The target is the Cag pathogenicity island protein Cag4 from an unclassified Exiguobacterium, possibly a single domain of it. The binding site combines a strand–loop–strand segment near the C-terminus with a nearby helix and the loop that follows it. The binder is a 116-residue nanobody, and both chains are numbered sequentially, without an antibody numbering scheme.

Target sequence: MPLTSLNQYIAATNTHEFEKVLPHLDSSFSHIFNGQLRDQMDEIKAYFTSNWKAIQDEDYSVRDVQYTYVDTNETVLLVIYTYHFKGIQNGQLIEGQGKATNIYRKNDLTKKWVLLHEHLSKS

Starting nanobody: QVQLQESGGGLVQAGGSLRLSCAASGNITSNWTFGWYRQAPGKEREFVAGIARYSTNYADSVKGRFTISRDNAKNTVYLQMNSLKPEDTAVYYCAAGLSSERKIYWGQGTQVTVSS

Co-folded model of the target and the binder:
């Protein structure tokens, strides 16, 4: 289910525990934010954990979700949405938003939808 | 270059348990994905359970009753089957693959028969 996979991934990120995010990621997962590509899992873990350390009680949400299958067998899903975050940095409430592109792939053997790529573009 | 050998099948009464094993040989790493599939007479082969590096998944018909696990030191994948039902009767196949390769390796299968 396309929206179910996205919602579960977002819920996992809101736990602020990378070990709960991992099951949603393809082993070849890559991530882009601020023009920086991370395609090694230790770099990706460092990105997420550093973000949760810098922004306390971060709440991450999505809206305006659009999706389409990009292959005839419906095993690769392109998802585009607006993300919004809020939290506390240096004692002050902060918030921001941007656009996200996700690629989900159905694993051939487990039949589970996992996130293959995420690109975040801050507004 | 990758070979899979299933074992642990047999005859069991409904409500019973069996544990299937799939021993893998060859150049397999933790990035490899494994699956258990089954085929009953006159039916298509169907997904039962799968295990990837970071996740597992189950067919709805077996959730809560079957558990997939792996022992990377032994290159072995297990399927613990509890609360077995006659409709679980099938030949069970182990499958393995790496998503960067477009090839799936299959075992020869092991028969599971669940009597009433």
């Amino acid at each position: 289910m396309p929206l179910t996979s996205l919602n579960q991934y977002i819920a996992a990120t809101n736990t602020h525990e990378f070990e709960k995010v991992l099951p949603h990621l393809d082993s070849s997962f890559s991530h882009i934010f601020n023009g920086q590509l991370r395609d090694q899992m230790d770099e990706i873990k460092a990105y997420f954990t550093s973000n949760w350390k810098a922004i306390q009680d971060e709440d991450y949400s999505v809206r305006d979700v659009q999706y389409t299958y990009v292959d005839t067998n419906e095993t690769v899903l392109l998802v585009i949405y607006t993300y919004h975050f809020k939290g506390i940095q240096n004692g002050q409430l902060i918030e921001g938003q941007g656009k996200a592109t996700n690629i989900y792939r159905k694993n051939d053997l487990t039949k589970k939808w996992v996130l293959l790529h995420e690109h975040l573009s801050k507004s | 270059q990758v070979q899979l050998q299933e074992s642990g099948g047999g005859l069991v009464q409904a409500g019973g348990s069996l544990r299937l094993s799939c021993a893998a040989s060859g150049n397999i790493t933790s990035n490899w994905t494994f699956g258990w599939y089954r085929q009953a007479p006159g039916k298509e082969r169907e997904f039962v359970a799968g295990i990837a590096r970071y996740s597992t998944n189950y067919a709805d018909s077996v959730k809560g009753r079957f558990t997939i696990s792996r022992d990377n030191a032994k290159n072995t994948v297990y399927l613990q089957m509890n609360s077995l039902k006659p409709e679980d009767t099938a030949v069970y196949y182990c499958a393995a693959g790496l998503s960067s390769e477009r090839k799936i390796y299959w075992g020869q299968g092991t028969q599971v028969t669940v009597s009433s």

At the outset, binder residues T33, Y37, F47, N57 and I104 gather around the target's D108–K112 stretch. Binder Y54, in CDR2, rests against target L22, S27 and M41, while its neighbour S55 meets target P23 and K112. Each candidate alters the working design, the best one found so far. All structures and binding effects here are computed, and however plausible, none has been measured.

## Candidate 1: S30I and S99I

With S30I and S99I, predicted binding holds roughly steady versus the working design. Position 30, in CDR1, makes no lasting target contact as either residue. In CDR3, S99 only grazes target D26 and R105, whereas isoleucine lies against R105 and N107. Meanwhile, binder Y37 loses its hydrogen bond to the target's L109 backbone, which may offset the added packing. The starting sequence remains the working design.

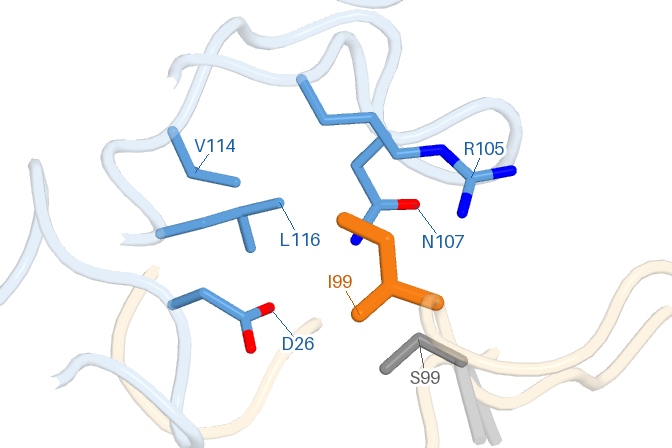
S99I near target D26, R105 and N107, with the old side chain gray, the new one orange and target residues blue. Dashes in these pictures mark polar contacts in a single prediction; some don't hold up in repeat predictions, and the text doesn't count them.

## Candidate 2: T33S and N57G

Introducing T33S and N57G increases the predicted affinity. In CDR1, serine keeps the threonine's contact with target L109 and adds a hydrogen bond to N107. In CDR2, glycine gives up the asparagine's bond to the target's T110 backbone and most of its contact with T110 and K112.

Elsewhere, the binder's T56 backbone bonds to target K112, and S99 bonds to target R105, while the Y37 bond to the L109 backbone and the S55 contact with K112 disappear. Smaller side chains may let the loops settle differently, although neither change can be credited alone. Both pass into the working design.

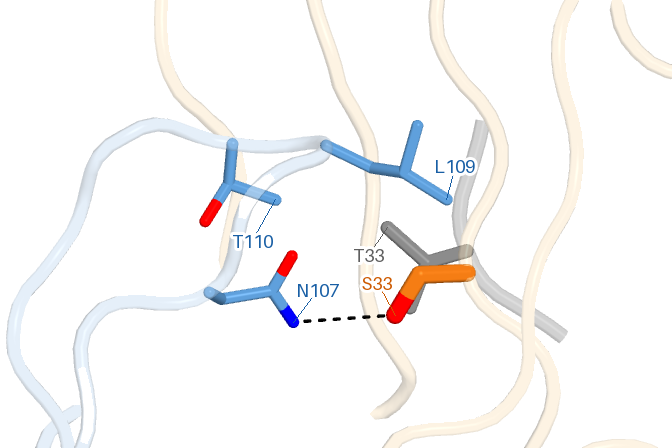
T33S beside target N107, L109 and T110.

## Candidate 3: Y54L and I104M

If we introduce Y54L and I104M, we see much looser predicted binding. No reliable bound arrangement emerges, so only the old contacts can guide us. Y54 spans target L22, S27 and M41, and I104, in CDR3, leans on L109. Leucine lacks the broad ring of tyrosine and methionine is more flexible than isoleucine, so either contact could suffer. Both changes are dropped.

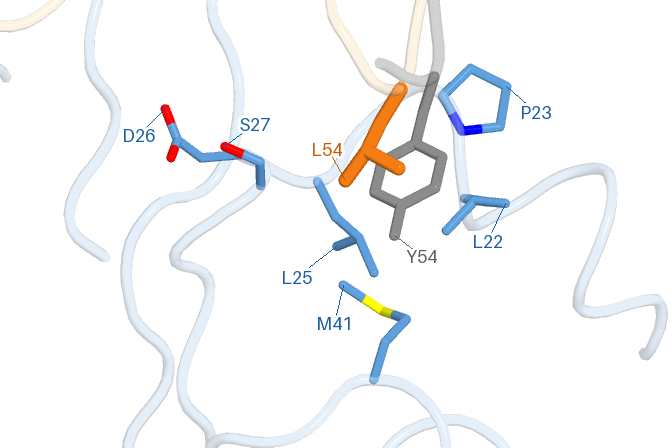
Y54L among target L22, P23, S27 and M41.

## Candidate 4: G50P and Y54F

With G50P and Y54F, predicted binding deteriorates sharply, and the complex cannot be modelled with confidence. G50, in CDR2, lies just within reach of target L109 and T110. Proline there adds bulk and constrains the backbone, while phenylalanine at 54 keeps the ring but removes its hydroxyl. Proline is the more drastic substitution, but the pair does not separate their effects. Neither is kept.

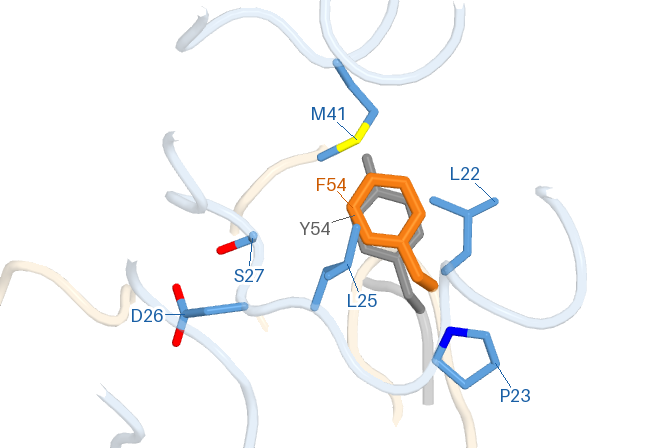
Y54F with target L22, S27 and M41.

## Candidate 5: G50S and S99Y

Introducing G50S and S99Y greatly decreases the predicted affinity, leaving the binder's placement uncertain. In the working design, S99 bonds to target R105 through both backbone and side chain, a geometry the much larger tyrosine may not preserve. Even serine at 50 could crowd target L109 and T110. The working design is unchanged.

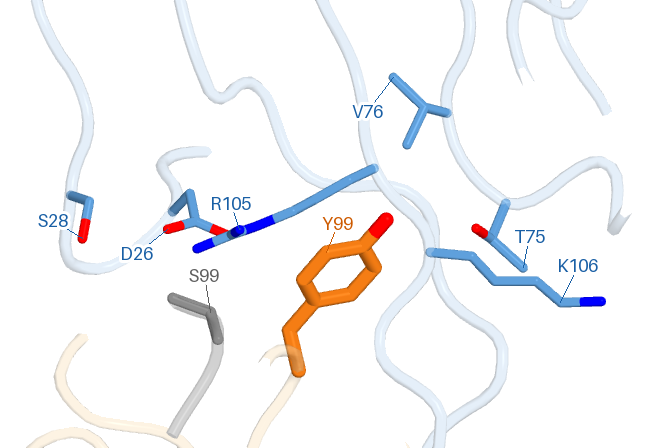
S99Y near target D26, S28 and R105.

## Candidate 6: N31Q and Y54L

If we introduce N31Q and Y54L, the prediction is far looser binding, with no dependable model of the complex. Glutamine lengthens a CDR1 side chain that rests on target S27, and leucine again removes the ring facing L22 and M41. Since Y54L has now fared badly with different partners, it is the likelier cause. Neither change carries forward.

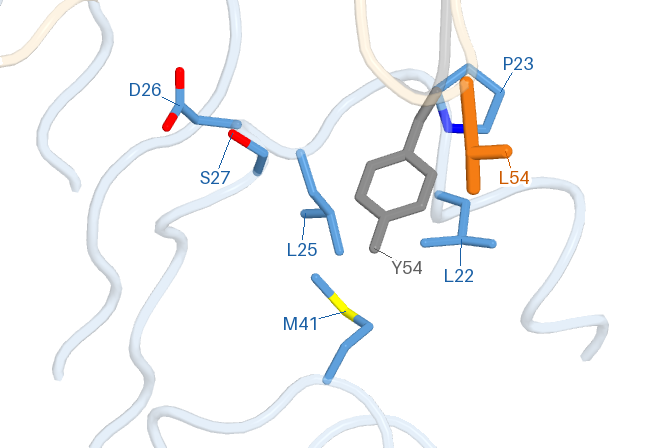
Y54L near target L22, S27 and M41, overlaid on the working design's pose.

## Candidate 7: G35E and I51V

With G35E and I51V, predicted binding falls steeply and no convincing pose is found. G35, in CDR1, brushes target L109, and I51, in CDR2, brushes L109 and T110. Valine is a modest trim, but glutamate places a charge beside a hydrophobic leucine, where shedding water would probably be costly. The pair is set aside.

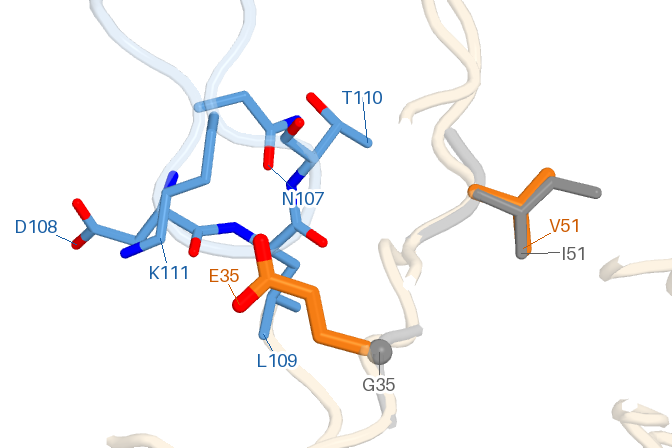
G35E and I51V along target N107–K111, overlaid on the working design's pose.

## Candidate 8: G35W and S99Q

Introducing G35W and S99Q lowers the predicted affinity severely, again without a trustworthy structure. Glutamine can form hydrogen bonds, but its length may spoil the serine's fit to target R105. Tryptophan puts the largest side chain where glycine had none. Taken with G35E, this suggests there is little room near target L109. Both changes are discarded.

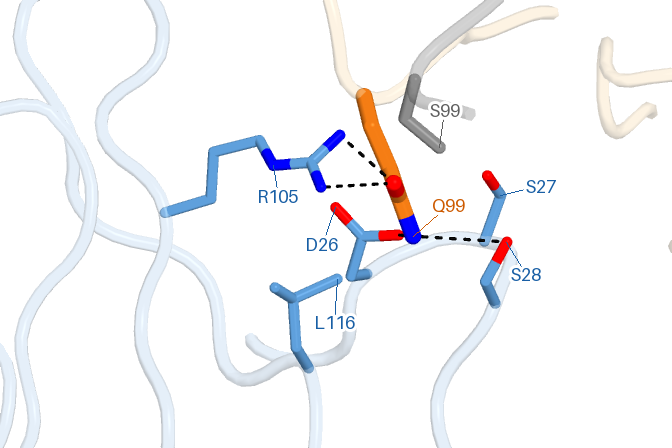
S99Q beside target D26, S27 and R105.

## Candidate 9: F34M and S55N

If we introduce F34M and S55N, we see tighter predicted binding. Position 34, in CDR1, only skims target L109 before and after. At 55, asparagine keeps the contact with target P23 and adds a hydrogen bond to its backbone, plausibly because the amide reaches farther than serine's hydroxyl.

Framework residue F47 also gains contact with target L109, and the S99 side chain switches its bond from target R105 to D26. The new bond at 55 is an attractive explanation, though M34 may help by adjusting the binder's internal packing. Both join the working design.

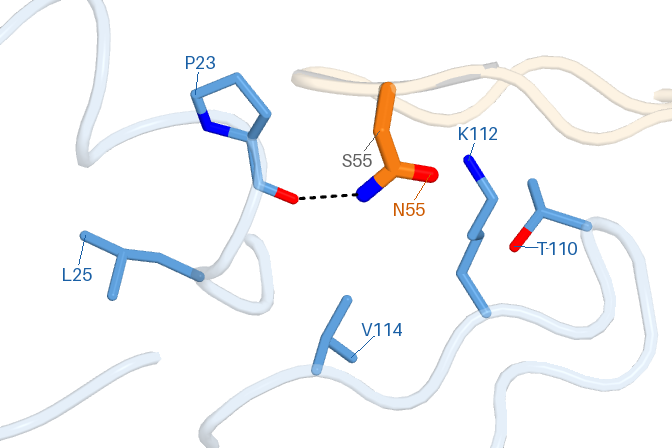
S55N with target P23, L25 and K112.

## Candidate 10: A52E and Y54I

With A52E and Y54I, predicted binding deteriorates greatly. In CDR2, A52 lightly touches target N107 and T110. Glutamate instead bonds to S27, but brings its negative charge close to that of D26. Isoleucine at 54 meets target P23 and abandons L22, S27 and M41. Binder R53 gains a bond to the target's L25 backbone and S99 regains one to R105, yet these apparently cannot repay the repulsion and lost packing. Neither change is kept.

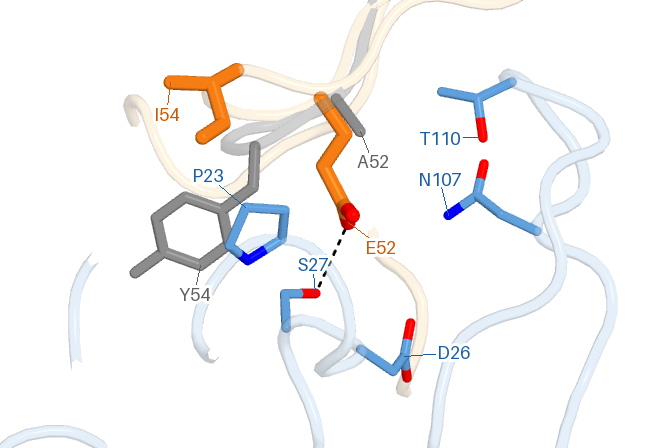
Y54I and A52E near target P23, D26 and S27, with the old binder laid onto the new pose.

## Candidate 11: S33T and T56E

Introducing S33T and T56E leaves the predicted affinity about the same. Threonine at 33 retains both the bond to target N107 and the contact with L109, so that bond does not require serine. Glutamate at 56 might be expected to pair with target K112, but it hardly reaches it, and the backbone bond there is lost. Binder Y37 gains a bond to target D108, while R102 loses one to T75. The working design keeps S33 and T56.

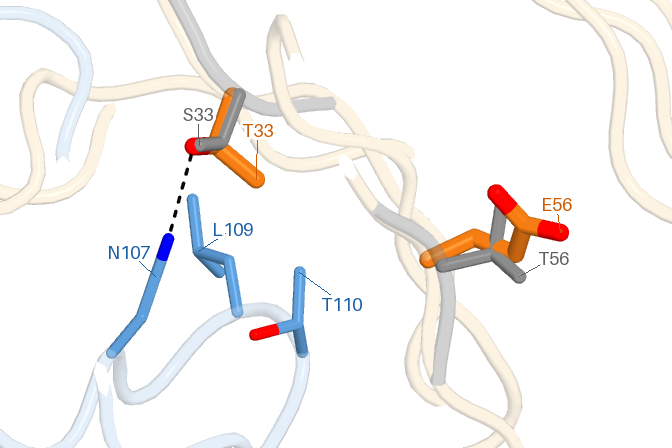
S33T and T56E, with target N107, L109 and T110.

## Candidate 12: G50R and T56F

If we introduce G50R and T56F, predicted binding becomes far looser and the pose is unresolved. Arginine needs space beside target L109 and T110 and adds positive charge near K111 and K112. Phenylalanine could disturb the backbone bond from 56 to K112, though the previous candidate loses that bond at little net cost. Suspicion therefore falls more on position 50, and both changes are dropped.

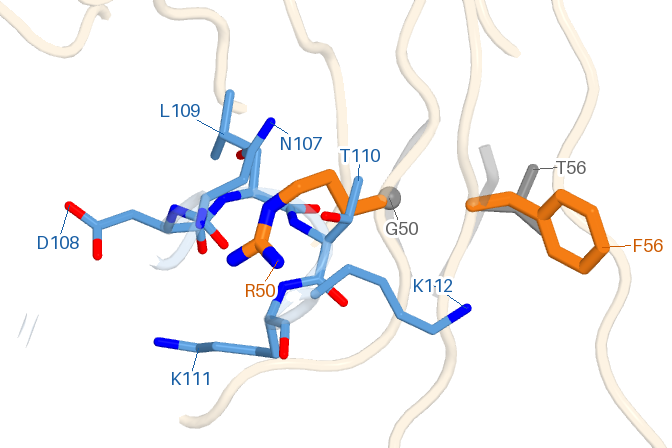
T56F and G50R along target N107–K112, overlaid on the working design's pose.

## Candidate 13: A95D and A96V

With A95D and A96V, predicted binding drops sharply, and no credible complex forms in the model. Both alanines sit at the base of CDR3, in marginal contact with target L109. Aspartate brings charge and valine brings branching to this spot, and either might disturb the fit around the leucine or the loop itself. The alanines stay.

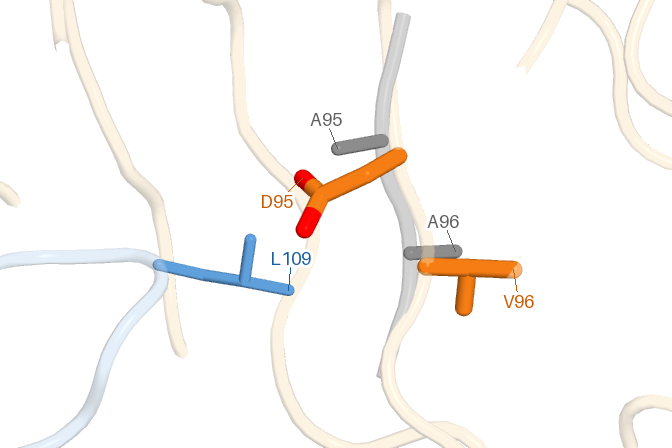
A95D and A96V near target L109, overlaid on the working design's pose.

## Candidate 14: Y58K and S99G

Introducing Y58K and S99G leaves the predicted affinity essentially unchanged. Y58, in CDR2, has no persistent target contact, and lysine merely grazes T110. Glycine at 99 loses the bond to target D26 but keeps the backbone bond to R105. The serine hydroxyl thus appears dispensable, in keeping with the tolerance of isoleucine earlier. The working design stands.

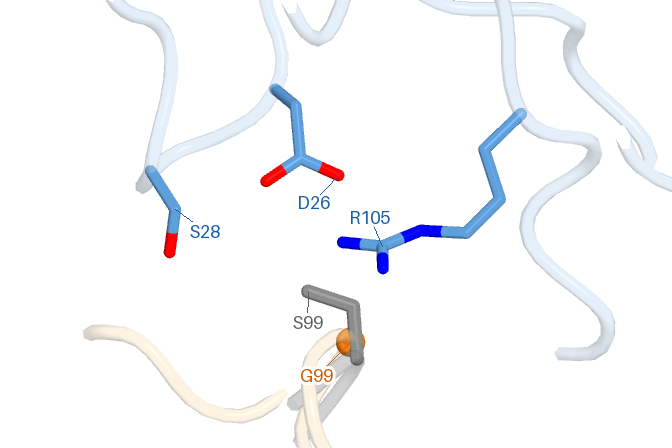
S99G beside target D26, S28 and R105.

## Candidate 15: G50H and A95L

If we introduce G50H and A95L, we see much looser predicted binding, with no well-defined pose. Each enlarges a small residue bordering target L109. Leucine suits that neighbour chemically, so crowding by one or both new side chains is a reasonable inference. Neither is retained.

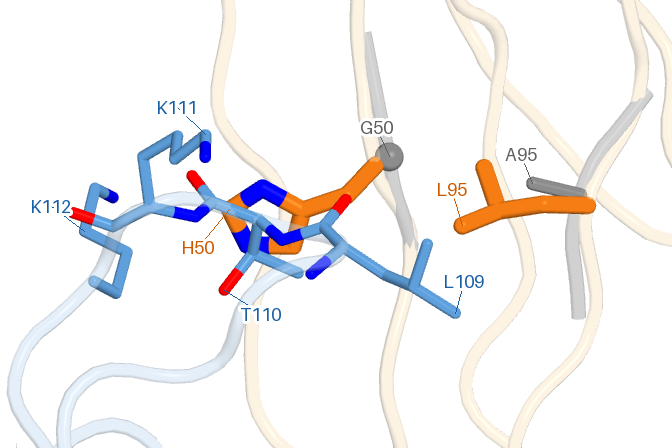
G50H and A95L near target L109–K112, overlaid on the working design's pose.

## Candidate 16: Y54W and N55L

With Y54W and N55L, predicted binding deteriorates versus the working design. Tryptophan still covers target L22, S27 and M41. Leucine at 55 touches P23, T110 and K112, but its side chain cannot bond to the P23 backbone. Binder R53 also loses contact with target S27, and T56 loses its backbone bond to K112. The extra nonpolar contact seems a poor exchange for these losses, and the pair is dropped.

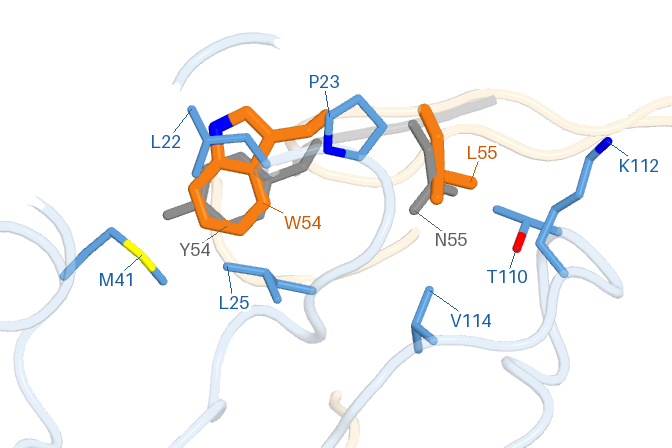
Y54W and N55L with target L22, P23, M41 and K112.

## Candidate 17: N31W and Y54F

Introducing N31W and Y54F decreases the predicted affinity. Tryptophan at 31 rests on target S27, as asparagine does. Phenylalanine at 54 holds L22 and M41 but no longer meets S27, suggesting that the tyrosine's hydroxyl helps it span the patch. Binder R53 also leaves S27, and R102 loses its bond to target T75. The blame cannot be divided between the changes, and neither is kept.

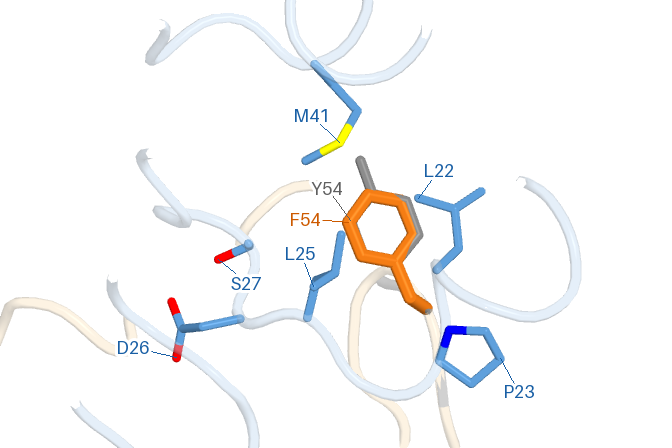
Y54F among target L22, S27 and M41.

## The resulting design

The best design overall is candidate 9, carrying T33S, F34M, S55N and N57G. It is predicted to bind far better than the starting nanobody, although its modelled interface is only moderately confident.

Final sequence: QVQLQESGGGLVQAGGSLRLSCAASGNITSNWSMGWYRQAPGKEREFVAGIARYNTGYADSVKGRFTISRDNAKNTVYLQMNSLKPEDTAVYYCAAGLSSERKIYWGQGTQVTVSS

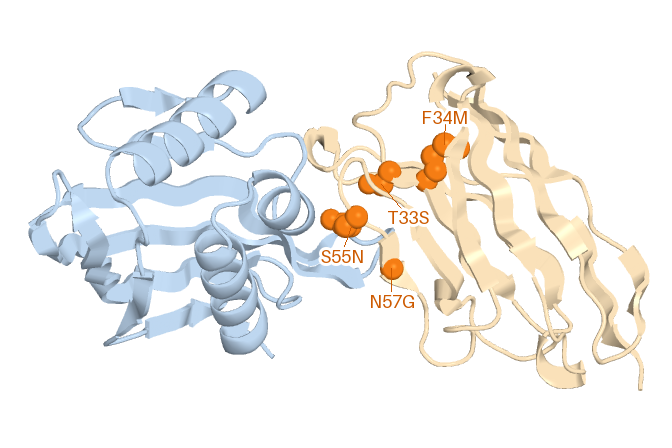
The whole final complex, with the target pale blue, the binder pale orange and side chains that differ from the start as orange spheres.

## What this target wants from a binder

The predictions favor a close fit around the target's D108–K112 stretch. Binder F47 and I104 provide hydrophobic contact with L109, Y37 bonds to K111 and the D108 backbone, and serine or threonine at 33 bonds to N107. The bordering residues G35, G50, A95 and A96 are best left small. Every candidate enlarging one has much weaker predicted binding, though always with a second change present.

At target L22, S27 and M41, the predictions favor tyrosine at 54. Candidates with another ring there lose ground, and those with an aliphatic replacement all lose heavily. Beside it, asparagine at 55 supplies a bond to the P23 backbone, and glycine at 57 accompanies a backbone bond from 56 to K112.

Position 99 offers a backbone bond to target R105 and seems flexible about its side chain, while 30 and 58 appear to matter little. The features to avoid are bulk or charge crowded against L109, negative charge at 52 near D26, and nonpolar contact gained at the expense of hydrogen bonds.